# Tuning a nanobody against a Streptomycetaceae serine protease inhibitor

An arginine near the target's C-terminus stands out at this site, a positive charge on a surface rich in aspartates. The target is a serine protease inhibitor from Streptomycetaceae, and the binder is a nanobody. All structures and binding outcomes here come from prediction, not measurement.

Target sequence: MTDDDDFDLASLRSWPHLVGVDVDEARAVIEAEDPDLHVGPVPTDHDVTCDFWPDRVWLWFDPDTRLVSQTPRVG

Starting nanobody: QVQLAETGGGLVQPGGARTLSCAASESVSSIIEMGWYRQAPGKPRELVAEITRGGSTLYGDSLKGRFTISRDNAANTVNLQMNNLAPEDTALYYCNALSRSGGTMSLYWGQGTQVTVSS

Here is the predicted structure of the unmutated complex.
Amino acid sequence: MTDDDDFDLASLRSWPHLVGVDVDEARAVIEAEDPDLHVGPVPTDHDVTCDFWPDRVWLWFDPDTRLVSQTPRVG
Amino acid sequence: QVQLAETGGGLVQPGGARTLSCAASESVSSIIEMGWYRQAPGKPRELVAEITRGGSTLYGDSLKGRFTISRDNAANTVNLQMNNLAPEDTALYYCNALSRSGGTMSLYWGQGTQVTVSS
Repeated sequence: MTDDDDFDLASLRSWPHLVGVDVDEARAVIEAEDPDLHVGPVPTDHDVTCDFWPDRVWLWFDPDTRLVSQTPRVG
Repeated sequence: QVQLAETGGGLVQPGGARTLSCAASESVSSIIEMGWYRQAPGKPRELVAEITRGGSTLYGDSLKGRFTISRDNAANTVNLQMNNLAPEDTALYYCNALSRSGGTMSLYWGQGTQVTVSS
């Protein structure tokens, strides 16, 4: 994401139904839907680079429970 | 470091309404997205609503039509208007924020505010 992103949430592919799902299971679901996506699990206490990639999905998860904590989305 | 403070929880009768608020400790210019999530006992966390700086929204599938998210950029707050509440809406409601600083992006969570819907 750039500093001035007023991105449209509806225009980016997302997986809201994976919130609360185990991170490894959620990754497998996304990869099965589209094997060309680069899914990157990220513990919620880590930071990621603030750039945009049309084939990347950051998969935020709680490191204690290992459950997806935020809606996964392309970017 | 962004700190988030949720307010507005409490006991509500079925059919009632409630507004939750989440205030961010830092300038809105660094916060690109805020949202509400909820978790009922014994159930996984689920999306309630998200909103960007520009006002683009996304709602959880089971919540359409009853809940409205809005953002007051001048006050660094996001609000969740909840209408026609039912016992299944009983949960701990969490605010989160996606903040951009120094070329990196970080996710912050509030401590949660409890909403209990009972007769």

Numbering is sequential along each chain and follows no antibody scheme. That arginine is target R73, which starts out paired with binder E33 and E50. The binder's CDR2 meets target residues 7 to 9, CDR3 runs alongside residues 47 to 50, and the framework covers P16, V19 and G20. Each design is built on the current lead and compared with it.

## Around target W60 and R73

Modeling suggests that replacing L with Y at position 107 gains affinity for the target. This CDR3 residue lies against target W60 and Q70 both before and after, and a flat ring plausibly suits those neighbors better than a branched leucine. Binder R45 also gains a hydrogen bond to the backbone of target S69, and binder S106 settles against target D47. This design becomes the current lead.

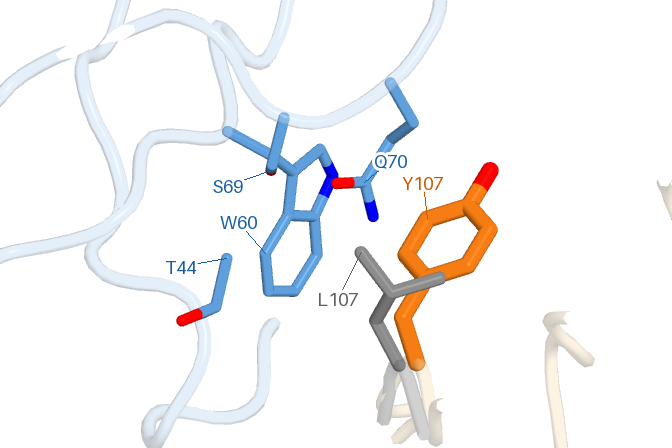
L to Y at position 107, with the old side chain in gray, the new one in orange, and target T44, W60, S69 and Q70 in blue. Here and below, any dashes link polar atoms that lie close in one sampled model; the text goes by what most predictions agree on, which may be fewer bonds.

The next design, E to Y at position 33, is classed as strongly affinity-reducing in the prediction. In the lead, this CDR1 glutamate forms a salt bridge with target R73, whereas the variant cannot be placed reliably on the target. Lost charge, added bulk or both could be responsible.

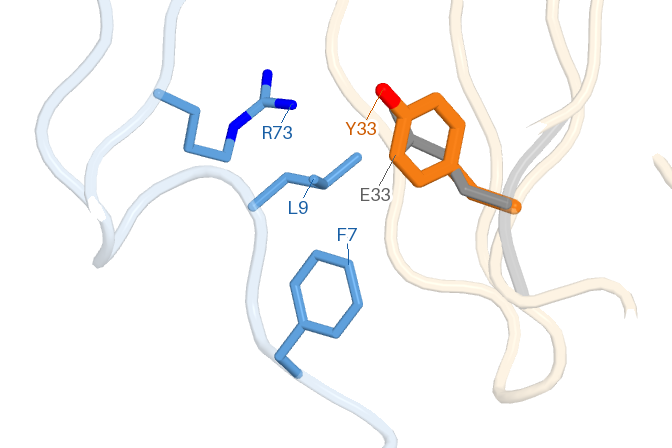
E to Y at position 33, overlaid on the lead's pose, with target F7, L9 and R73.

## CDR2, CDR3 and the target's loops

If the binder takes G to K at position 103, its complex is predicted to form far less readily. The CDR3 glycine makes a backbone-to-backbone hydrogen bond with target C50, and the lysine variant has no dependable binding geometry. Lysine could in principle make the same bond, so the contacts leave this unexplained.

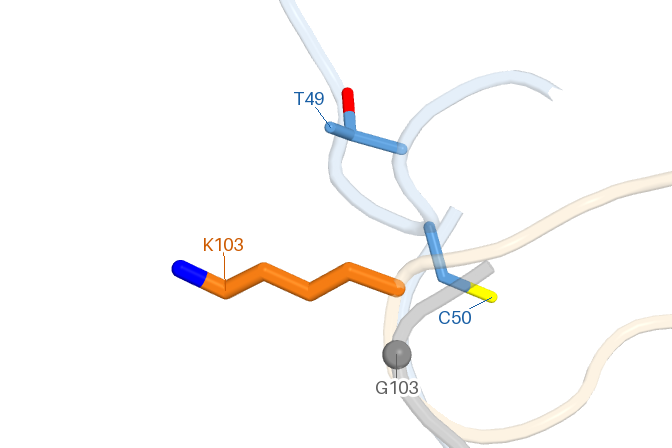
G to K at position 103, overlaid on the lead's pose, with target T49 and C50.

The computed call for S to W at position 56 together with R to K at position 100 is a large loss. In the lead, binder S56 hydrogen-bonds to target D8 and the backbone of L9, while binder R100 forms a salt bridge with target D5 and rests against C50. The variant's placement is uncertain. Tryptophan may crowd the serine's spot, and lysine lacks arginine's broad charged tip, but their effects cannot be separated.

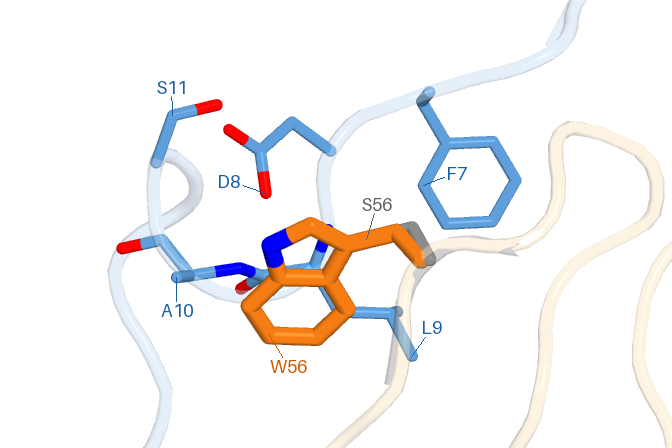
S to W at position 56, overlaid on the lead's pose, with target residues F7 through S11.

With T to H at position 52 and S to K at position 56, modeling suggests a sharp drop in affinity. Binder T52 hydrogen-bonds to target D6 and touches F7 and L9, while the histidine touches L9 and A10 instead. The lysine trades serine's hydrogen bonds for a salt bridge with target D8.

Despite new hydrogen bonds elsewhere, binder G54, L58 and L47 lose their contacts with target D6, L9 and P16, respectively. The larger pair seems to unseat CDR2, which a new salt bridge does not make up for.

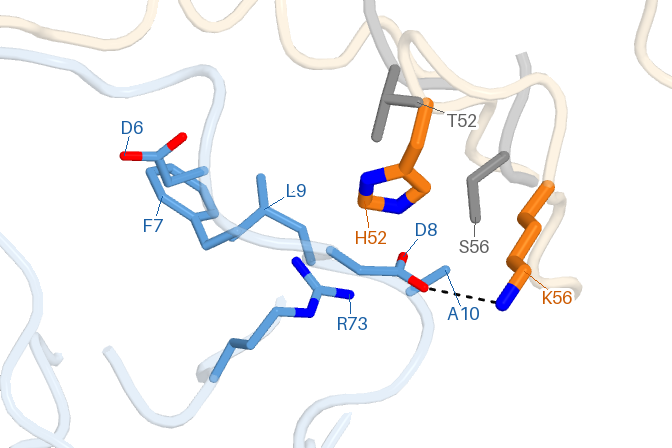
T to H at position 52 and S to K at position 56, with target D6 through A10 and R73.

On its own, S to D at position 56 is classed as affinity-neutral in the prediction. Aspartate gives up serine's hydrogen bonds and brings a like charge close to target D8, yet it stays against D8 and L9. New hydrogen bonds from binder E50 to target T71 and from binder S106 to the target H46 backbone may compensate. Small size could matter more than charge here. The lead keeps its serine.

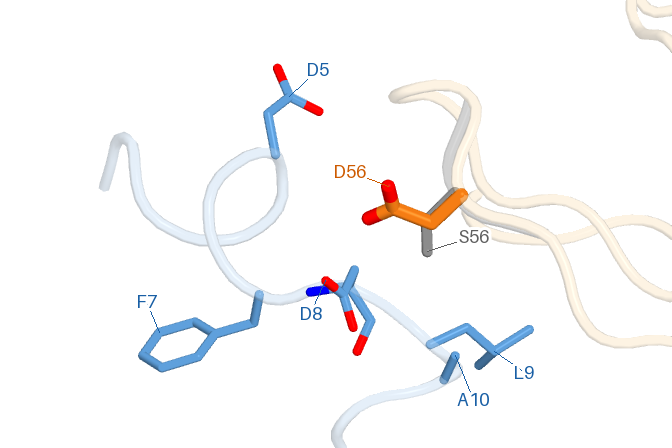
S to D at position 56, with target D5, F7, D8, L9 and A10.

## The flanks of target R73 and the acidic N-terminus

Given E to F at position 50, the complex is expected to form much less readily. This CDR2 glutamate has a salt bridge with target R73, and the variant finds no convincing fit. Phenylalanine can neither balance the arginine's charge nor accept its hydrogen bonds, a likely reason for the drop.

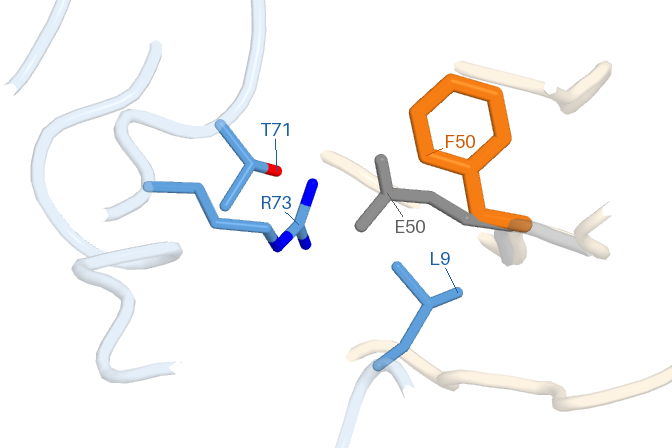
E to F at position 50, overlaid on the lead's pose, with target L9, T71 and R73.

For R to I at position 100, the predicted call is a heavy loss. The binder's arginine lies along target C50 and reaches D5, within a run of aspartates. With isoleucine, the binding mode is unresolved. A short hydrocarbon side chain presumably offers little to such an acidic stretch.

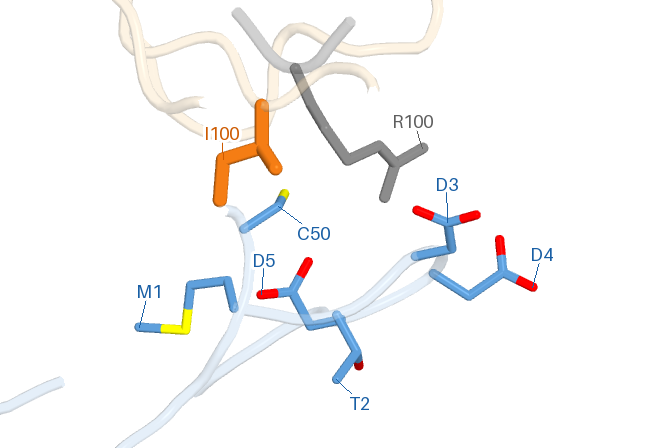
R to I at position 100, overlaid on the lead's pose, with target M1 through D5 and C50.

Modeling suggests that L to W at position 58, combined with T to V at position 104, costs a great deal of affinity. In the lead, binder L58 makes a hydrophobic contact with target L9, and binder T104 sits against target D47 and V48. No trustworthy arrangement emerges for the variant. Tryptophan may be too large, or valine may miss threonine's hydroxyl, and this design cannot tell us which.

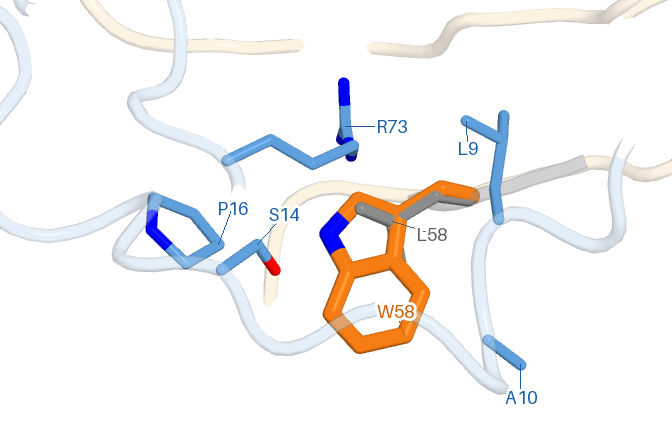
L to W at position 58, overlaid on the lead's pose, with target L9, A10, S14, P16 and R73.

## CDR3 along target W60, Q70 and residues 45 to 50

Y to F at position 107 falls in the affinity-reducing class, as computed. The ring still meets target W60 and Q70, but binder S106 loses its close contact with target D47, while binder R53 gains one with target D5. Since only the hydroxyl is removed, it seems to contribute something beyond the ring, although it has no evident hydrogen-bond partner on the target in this lead.

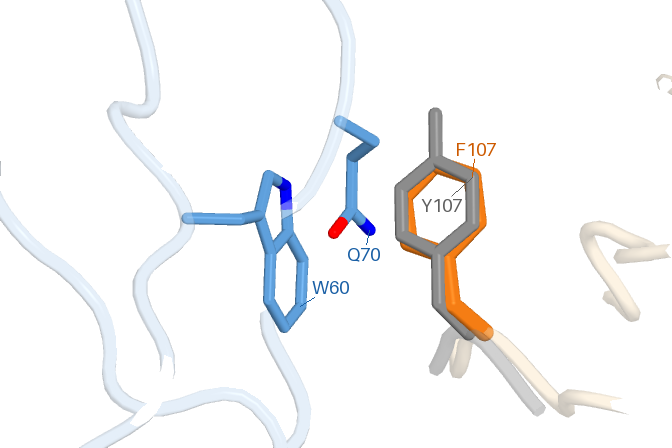
Y to F at position 107, with target W60 and Q70.

If the binder undergoes M to F at position 105, the complex should form far less readily, according to the prediction. Methionine pairs its backbone with that of target V48 and tucks its side chain against V48 and C50. The variant's position on the target is doubtful. A rigid ring may not fit where a flexible chain does.

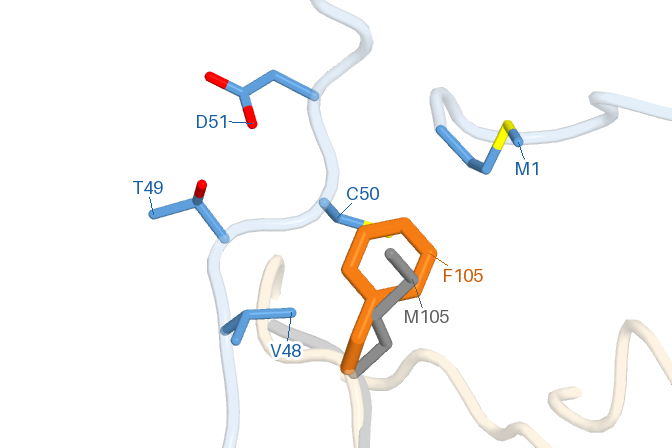
M to F at position 105, overlaid on the lead's pose, with target M1 and V48 through D51.

The modeled call for G to S at position 103 is a large loss. The lead has its backbone hydrogen bond to target C50 here, while the variant yields no credible complex. Serine is a small addition that leaves the backbone groups available, so the contacts give no clear cause.

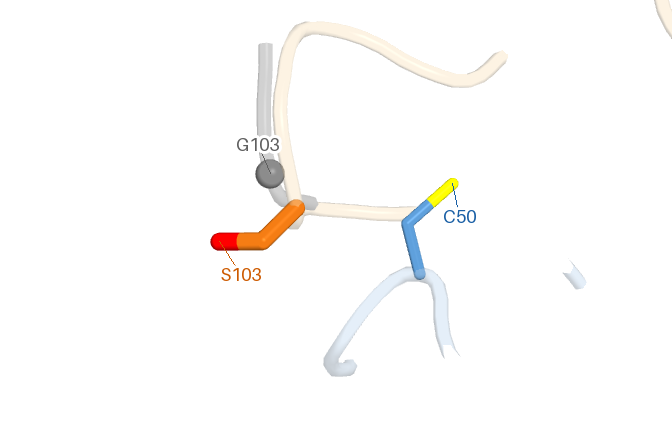
G to S at position 103, overlaid on the lead's pose, with target C50.

Upon N to S at position 96, modeling suggests the binder loses much of its affinity. This asparagine only grazes target Q70, yet the serine variant cannot be positioned with any certainty. So slight a contact hardly explains that. Sitting at the base of CDR3, the asparagine may help shape the loop.

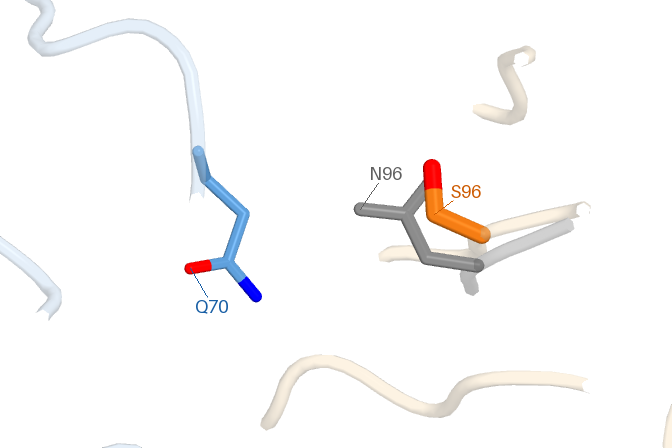
N to S at position 96, with target Q70.

The prediction classes R to V at position 100 as strongly affinity-reducing. Valine lacks the charge for arginine's salt bridge with target D5 and has less length to lay against C50, and no reliable pose results. Together with isoleucine, this points to a need for a long, positive side chain, though the lysine-containing design leaves open whether anything but arginine will serve.

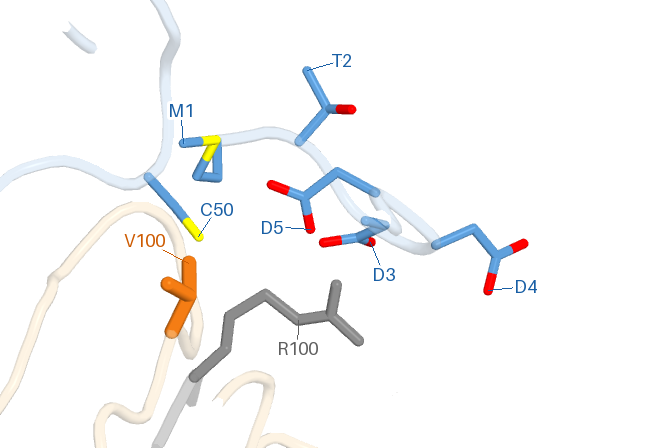
R to V at position 100, overlaid on the lead's pose, with target M1 through D5 and C50.

With G to Q at position 103, the complex is predicted to form more readily. The backbone hydrogen bond to target C50 persists, and the new contacts arise elsewhere: binder R100 hydrogen-bonds to the target M1 backbone, binder S106 to the target H46 backbone, and binder Y107 to target R73.

Glutamine may subtly reposition the loop. Glycine is evidently not required, but the contacts do not reveal why glutamine fares so differently from lysine and serine. This design is now the current lead.

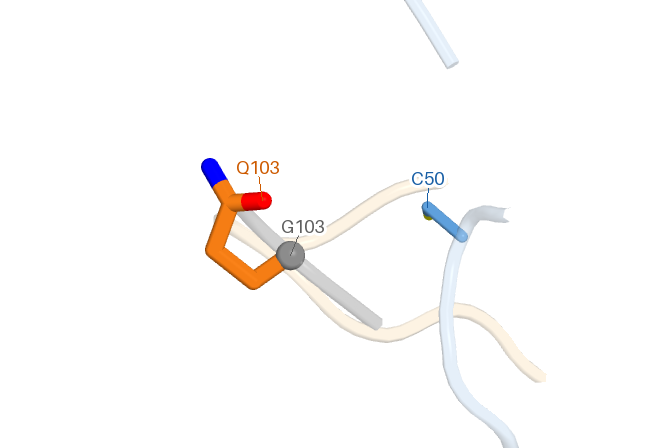
G to Q at position 103, with target C50.

The computed call for T to Y at position 104 plus S to R at position 106 is a gain, and both replacements are kept. Tyrosine lies against target D47 and T49, where threonine met D47 and V48. Arginine moves the hydrogen bond at position 106 from the target H46 backbone to that of D45 and rests against D45 and D47. Binder W109 adds a hydrogen bond to target T44.

Broader coverage and a positive charge plausibly suit this acidic loop, though neither replacement can be credited alone. The gain comes despite losing the binder R100 bond to target M1 and the links from binder E33 and Y107 to target R73. The E33 salt bridge is therefore dispensable here, so its loss may not fully explain the earlier result with tyrosine at position 33.

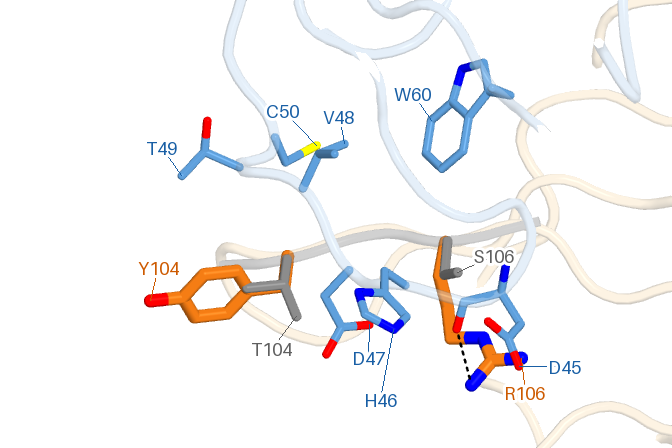
T to Y at position 104 and S to R at position 106, with target D45 through C50 and W60.

## The whole interface

The best design overall carries L to Y at position 107, G to Q at position 103, T to Y at position 104 and S to R at position 106. Its interface is modeled with confidence, and it is predicted to bind far better than the starting nanobody.

Final nanobody: QVQLAETGGGLVQPGGARTLSCAASESVSSIIEMGWYRQAPGKPRELVAEITRGGSTLYGDSLKGRFTISRDNAANTVNLQMNNLAPEDTALYYCNALSRSGQYMRYYWGQGTQVTVSS

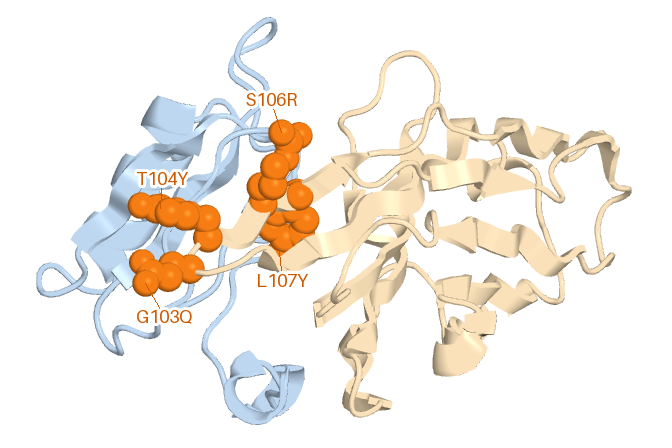
The final complex, with the target in pale blue, the binder in pale orange, and side chains that differ from the start as orange spheres.

The predictions favor a CDR3 whose backbone pairs with target V48 and C50, with glutamine at binder position 103 and flexible methionine at 105. They favor arginine at 100 for target D5, tyrosine at 107 against target W60 and Q70, and the pair of tyrosine at 104 and arginine at 106 along the acidic loop.

Elsewhere, they favor glutamate at binder position 50 facing target R73, compact residues at 52 and 56, and leucine at 58 against target L9. Binder E33 and N96 are best retained, although their roles are less clear. The framework contacts from binder Y37, P44, R45, L47 and W109 appear in both the starting and final models, but those residues are never varied.

The replacements to avoid, on these predictions, are aromatics at 33, 50 or 105, short hydrophobic residues at 100, lysine or serine at 103, and phenylalanine at 107. Added bulk at 52, 56 and 58 also looks risky, though that evidence comes only from paired replacements.